# Shaping a minibinder against the protease Prp

The starting design is a 94-residue helical minibinder that lays three of its helices against Prp, a ribosomal processing cysteine protease from the Terrabacteria group. All structures and binding outcomes here are computed, not measured.

Target sequence: MIKVVSKKDSIVVIGHADYADYGKDIVCASASAIVITSINACLRINKESIKYKEEKDKLTIDIISKDKDVLLIIENMMSMLEELAKTYQKNIKIIKEEK

Starting binder: GRIREELRDFYSEQAREPLREAFGEEEIERLLSIRRRAKSVSELRRDALPFFDSLLERARSTGDEERESKVASAAGFAFVWLMSEYYLERAEEQ

Modelled complex:
Amino acid sequence: MIKVVSKKDSIVVIGHADYADYGKDIVCASASAIVITSINACLRINKESIKYKEEKDKLTIDIISKDKDVLLIIENMMSMLEELAKTYQKNIKIIKEEK
Amino acid sequence: GRIREELRDFYSEQAREPLREAFGEEEIERLLSIRRRAKSVSELRRDALPFFDSLLERARSTGDEERESKVASAAGFAFVWLMSEYYLERAEEQ
Repeated sequence: MIKVVSKKDSIVVIGHADYADYGKDIVCASASAIVITSINACLRINKESIKYKEEKDKLTIDIISKDKDVLLIIENMMSMLEELAKTYQKNIKIIKEEK
Repeated sequence: GRIREELRDFYSEQAREPLREAFGEEEIERLLSIRRRAKSVSELRRDALPFFDSLLERARSTGDEERESKVASAAGFAFVWLMSEYYLERAEEQ
């Protein structure tokens, strides 16, 4: 299962981008495309706007610049992941942390 | 505004190569039809994901794992492209 944790200034994607699939899983492919595209869009606007760290089972996006275009991209990313989770509730889950 | 147009172009460009590698003209026209007809995010999801599932199932039936992977990737980027246009448009209305 992919878990997406939305924090105040960061997004954490847990369960690995290619978890349990070899690119045959529409959920993994869609989640990866959403996240990768959003990261690239943020960096195109301002290459210092975010930082991301890829670990074995976790990808962390730290939001550095509060530029409204960067925040719009991140908001759209979360909305896309939420729509994916509505259809594939067993495979992806969104967790919004208060604070 | 200008930045929103740049984002629309960017999402389209990110999907361009994956779609060209795995989707033919019929699949692209079907994708455009889904986008054109949808009146909500729910309708986009309802129509697009079963279409992608059917394409992936057909690719899987060939036993060609490379083809199956390309179709899955194309479906993922097509989903991003479909959803991005809708969310950018709705953000303008608010």

Residues marked "target" belong to Prp, and all others to the binder. Helix 1 rests I3, L7 and F10 on a surface that includes target A41, I45 and I73. Helix 3 offers R45 to target E83 and L49 to target T87 and Y88. Helix 4 stretches from E65, paired with target K24, through V80, against target A33, I34 and T37, to Y87, which lies over target N76, S79 and M80.

Each design adds swaps to the baseline, the best design so far, and is compared with it.

## Helix 3 and its neighbours

Q: Would you keep the R4→E + D53→Y design or drop it?

A: Drop it; predicted binding suffers badly. Position 4 only grazes target L72 with either charge. D53 brushes target I26 and Y88, whereas tyrosine settles against target I26. However, R45, L49 and A72 lose contacts with target K86, T87 and K24, respectively. The ring may nudge the binder out of place, though the charge reversal could also matter.

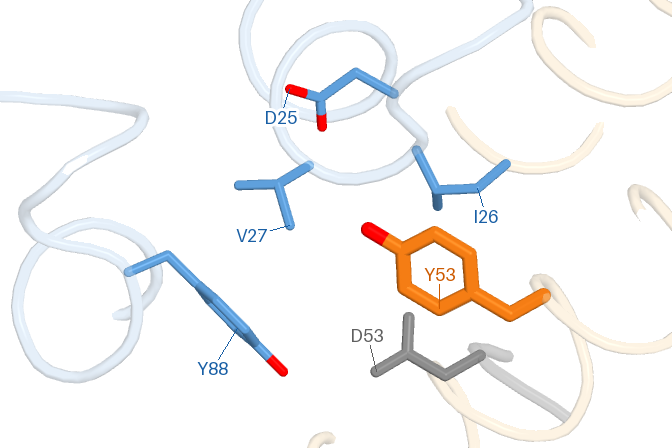
D53→Y near target I26 and Y88, with the old side chain gray, the new one orange and target residues blue. These views use one predicted model apiece and draw its polar contacts as dashes; a bond that most other predictions lack is treated as absent in the text.

Q: True or false: the L49→W + E68→I + Y87→L design binds less tightly than the baseline does.

A: True, it is predicted to bind less tightly. Tryptophan keeps leucine's partners and adds target L84, but F79 loses that same residue. I68 gives up target K24, and L87 no longer reaches target S79. These losses plausibly outweigh what the larger ring adds.

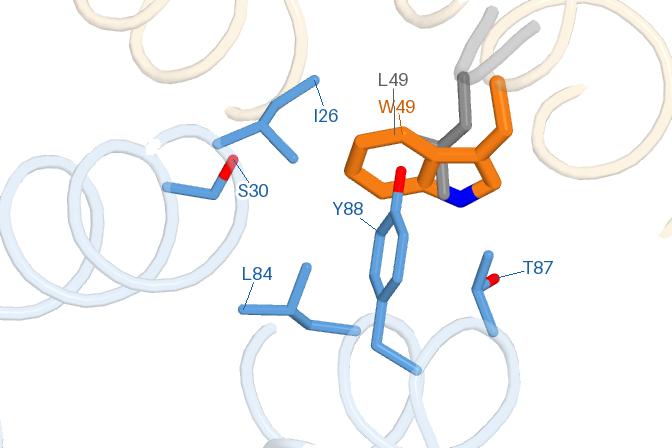
L49→W beside target L84, T87 and Y88.

Q: Is R45→L + L56→E + F77→I an upgrade over the baseline for binding?

A: No, it's a steep predicted downgrade, and the binder cannot be placed reliably. In the baseline, R45 forms a salt bridge with target E83 and a hydrogen bond to target T87, neither of which a leucine side chain can make. The other swaps put a charge beside hydrophobic target I26 and remove a ring from target A33. Any of these could contribute.

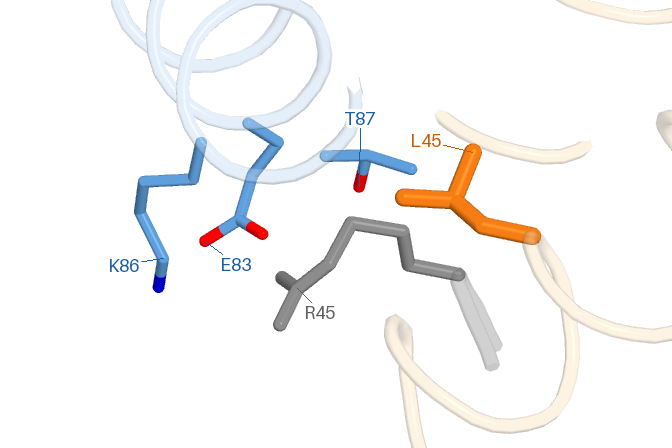
R45→L with target E83, K86 and T87.

## Helix 1 and the patch around target I26

Q: Does I3→L + S84→A weaken the interaction between binder and target?

A: Yes, it greatly weakens the modelled interaction. Leucine keeps isoleucine's contact with target D69 but loses target I45, and E65 stops nestling against target K24. Position 84 skims target M80 either way, while Q14 gains a hydrogen bond to target N40. These modest shifts don't explain so large a drop.

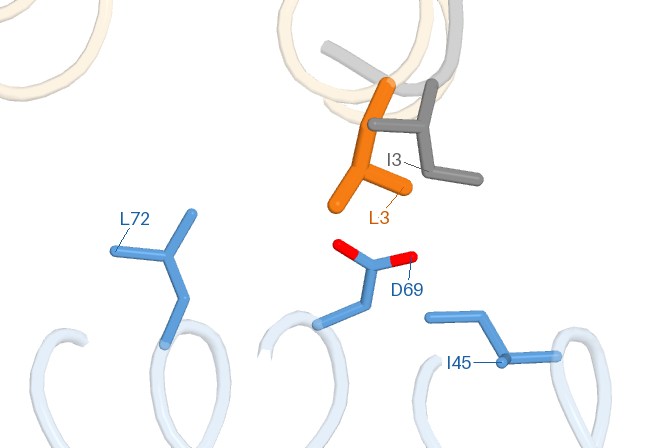
I3→L among target I45, D69 and L72.

Q: Would you keep or drop A75→I + A91→T?

A: Drop it; computed binding suffers. A75 sits snugly against target I26, yet the larger isoleucine hardly meets it, suggesting that a branched side chain fits poorly here. T91 loses alanine's faint touch on target L72, and Y87 comes away from target M80.

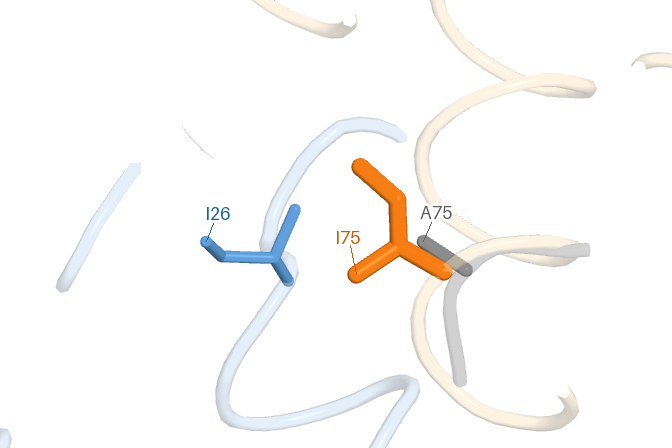
A75→I facing target I26.

Q: True or false: the L7→S + E65→Y design holds the target less tightly than the baseline does.

A: True, its predicted hold is far weaker, and no dependable bound arrangement emerges. L7 normally leans on target I73, while E65 forms a salt bridge with target K24. A small polar serine and an uncharged tyrosine probably remove two separate supports at once.

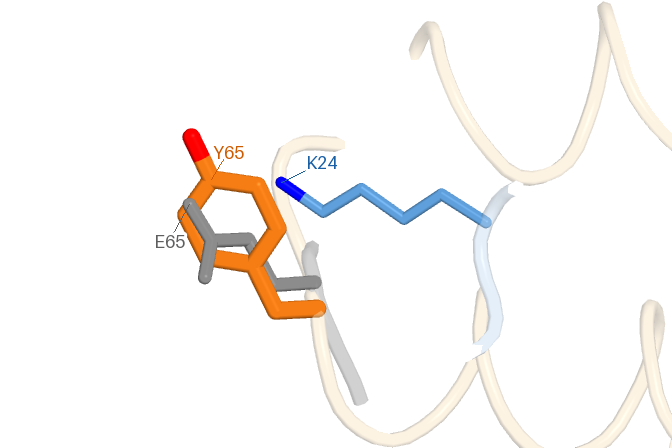
E65→Y near target K24, with the variant laid onto the earlier design's pose.

Q: Is V41→A + A75→G a binding upgrade over the baseline?

A: No, it's a large computed downgrade, leaving the binder's position uncertain. Both swaps trim side chains that touch Prp: V41 meets target E83, and A75 meets target I26. Glycine can also loosen a helix, but this pair cannot tell us which swap is costly.

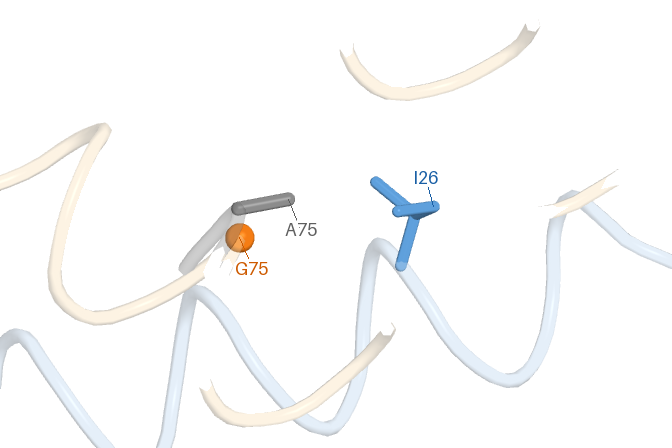
A75→G next to target I26.

Q: Does S69→M + A75→M weaken the interaction?

A: Yes, the prediction is much weaker, with no trustworthy placement. S69 lies lightly against target G23, and A75 fits against target I26. Two long methionines may need more room than this close approach allows.

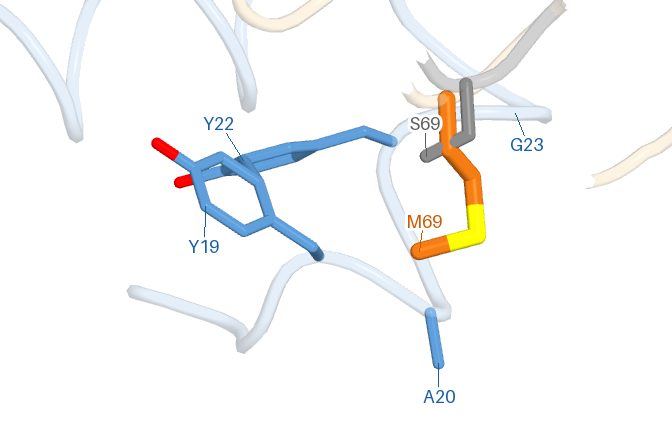
S69→M beside target Y19, A20, Y22 and G23.

Q: Would you keep the I3→L + A91→L design or drop it?

A: Keep it; predicted binding improves, and both swaps enter the baseline. L3 touches target I45 and D69, as isoleucine does. L91 turns a glancing contact with target L72 into firm hydrophobic packing, although F79 loses target I34. Since I3→L also appears in an earlier losing design, L91 is the likelier source of the gain, but it is not tested alone.

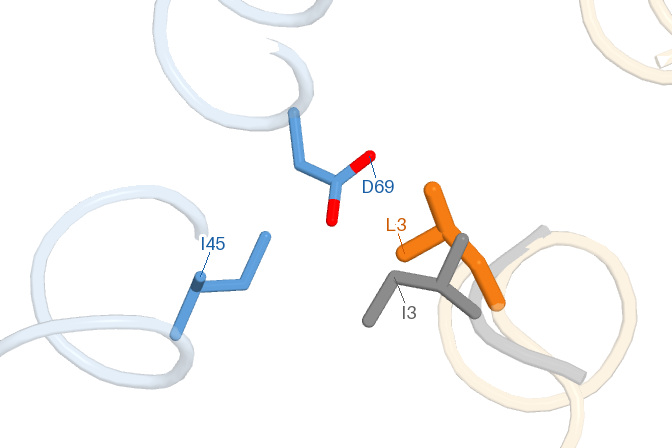
I3→L against target I45 and D69.

Q: True or false: D53→E + A75→G + E93→S makes binding less tight than in the baseline.

A: False; modelled binding is tighter, and all three swaps carry forward. One carbon longer than aspartate, E53 rests against target Y88 and hydrogen-bonds to it, a plausible benefit of extra reach. G75 retains only a trace of contact with target I26, and S93 just brushes target K68. Glycine at 75 is thus tolerable in this combination, which casts suspicion on V41→A in the earlier pair.

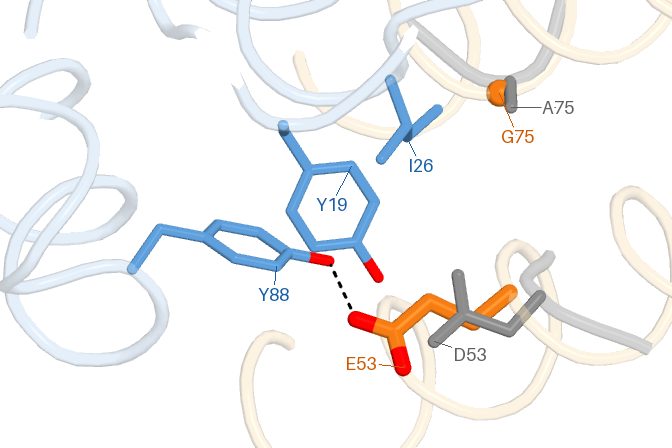
D53→E + A75→G with target Y19, I26 and Y88.

## Helix 4 and the target's helical face

Q: Is R37→N + Y87→K an upgrade for binding?

A: No, it's a major predicted downgrade. Position 37 makes no lasting contact in either form. K87 gains a salt bridge with target E83 and a hydrogen bond to target S79, but abandons tyrosine's contacts with target N76 and M80. R90 also loses its hydrogen bond to target N76. The new charge pair seems a poor trade for the ring's broad surface.

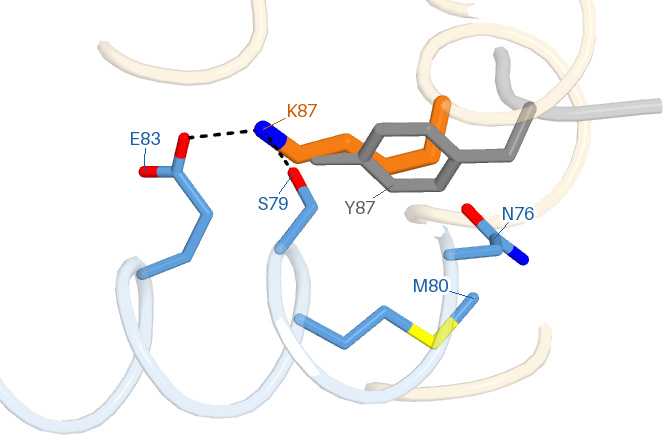
Y87→K among target N76, S79, M80 and E83.

Q: Does E68→L + V80→I weaken the binder's interaction with Prp?

A: Yes, the computed interaction weakens sharply, and the binder has no reliable position. Leucine removes a negative charge beside target K24. Isoleucine enlarges the valine that meets target A33, I34 and T37 while keeping its branch near the backbone. Lost attraction or an awkward shape could be responsible.

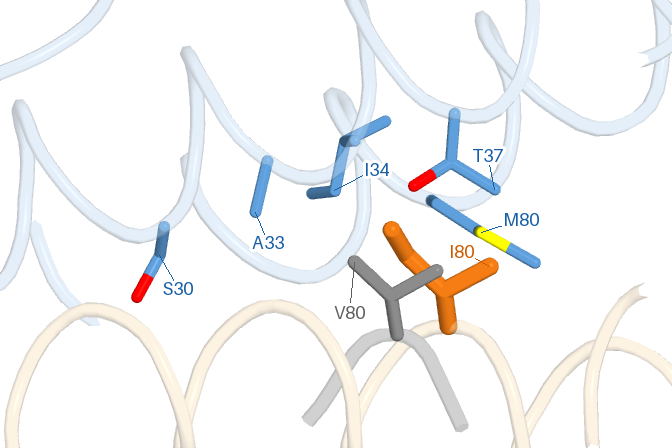
V80→I near target A33, I34, T37 and M80.

Q: Would you keep or drop R45→S + Y87→K?

A: Drop it; expected binding suffers heavily. Serine hydrogen-bonds to target E83 but lacks arginine's salt bridge and its reach to target K86 and T87. K87 holds only target S79, letting go of target N76 and M80. Two broad contacts shrink together, which probably accounts for the loss.

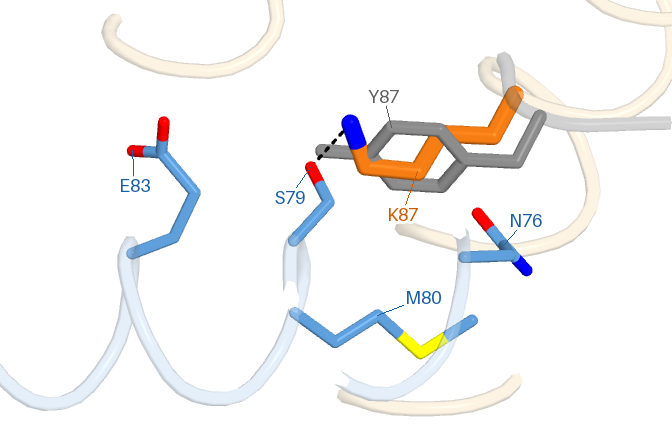
Y87→K shown with target N76, S79, M80 and E83.

Q: True or false: the K39→R + Y87→K design binds less tightly than the baseline.

A: True, and by a wide predicted margin. Loop position 39 stays positive and has no stable target partner. K87 keeps just a hydrogen bond to target S79, while R90 loses its links to target E75 and N76. Y87→K has now fared badly with three different companions, strongly suggesting that lysine is the problem.

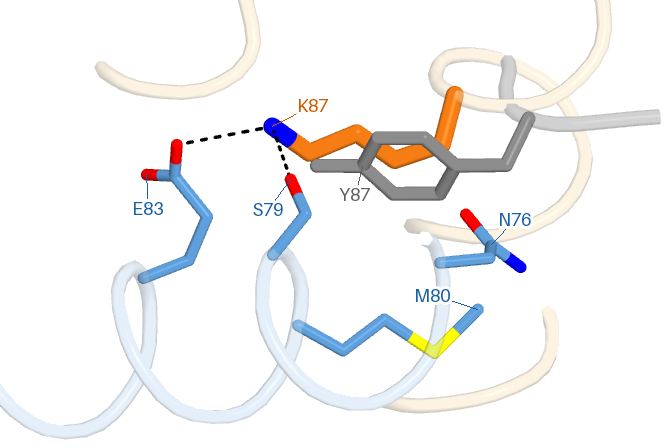
Y87→K opposite target N76, S79, M80 and E83.

Q: Is L44→A + V80→F an upgrade over the baseline for binding?

A: Yes, it's a predicted upgrade, and both swaps join the baseline. F80 keeps valine's contacts with target A33, I34 and T37 and extends to target M80. Q14 also gains a hydrogen bond to target N40, though a few packing contacts disappear elsewhere. The ring probably fills this largely hydrophobic space better. Position 44 has no persistent target contact, but an indirect effect remains possible.

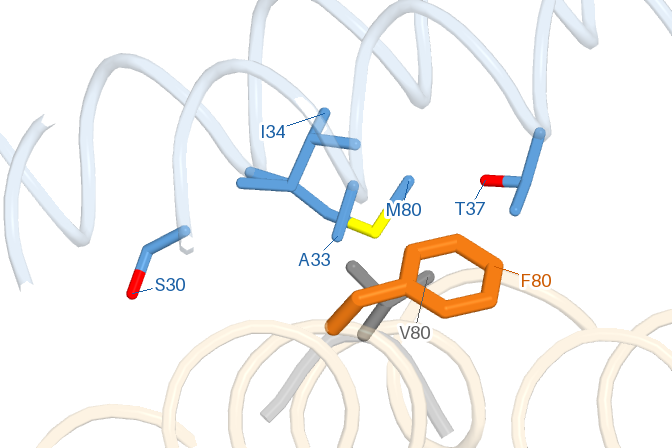
V80→F amid target S30, A33, I34, T37 and M80.

Q: Does R45→F + E65→D + F77→Y weaken the interaction?

A: Yes, it weakens the modelled interaction. D65 preserves the salt bridge with target K24, and Y77 still covers target A33. F45 lies against target L84 and T87 but forfeits arginine's salt bridge to target E83 and its hydrogen bonds to target E83 and T87. That lost polar network is the likeliest cause.

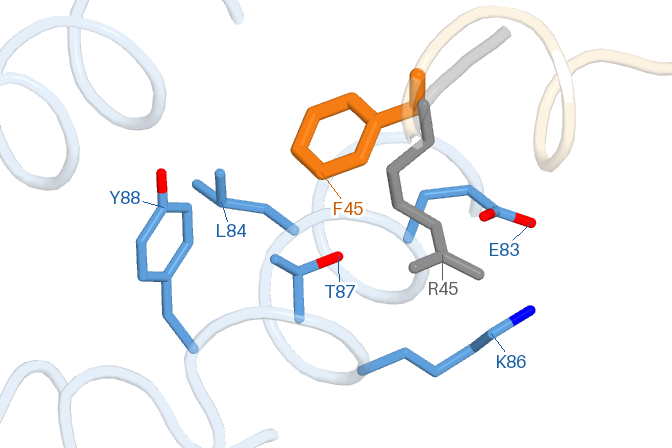
R45→F beside target E83, L84, K86 and T87.

Q: Would you keep the Y87→W + Q94→L design or drop it?

A: Drop it; predicted binding falls steeply. Position 94 touches target L72 either way. Y87 spans target N76, S79, M80 and E83, hydrogen-bonding to the last, whereas tryptophan retains only target N76. E53 and F79 lose contacts too. The site appears to need tyrosine's shape or hydroxyl, beyond mere aromatic bulk.

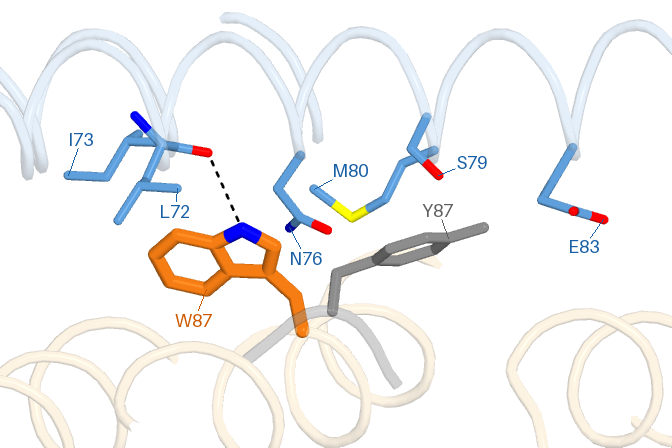
Y87→W near target N76, S79, M80 and E83.

## The whole interface

The best design carries I3→L + L44→A + D53→E + A75→G + V80→F + A91→L + E93→S and is predicted to bind far better than the start.

Final binder: GRLREELRDFYSEQAREPLREAFGEEEIERLLSIRRRAKSVSEARRDALPFFESLLERARSTGDEERESKVASAGGFAFFWLMSEYYLERLESQ

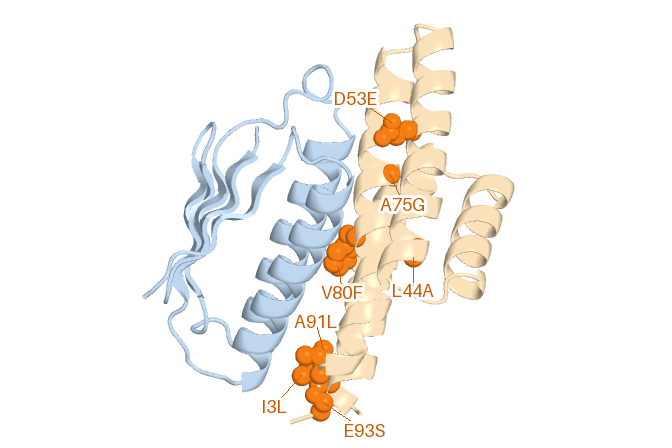
The final complex, with the target pale blue, the binder pale orange and side chains that differ from the start as orange spheres.

Because swaps always come in groups, preferences at single positions are inferences. At the centre, the predictions favor phenylalanine at 80, reaching target I34 and M80, and tyrosine at 87, spread from target N76 to E83. Around these, they favor hydrophobic side chains at 3, 7 and 10, and leucine at 91 against target L72. The preferred polar partners are arginine at 45 for target E83, glutamate at 53 for target Y19 and Y88, and an acidic residue at 65 for target K24.

The predictions argue against bulk at 75 beside target I26, against replacing R45 or Y87, and against stripping the negative charges near target K24.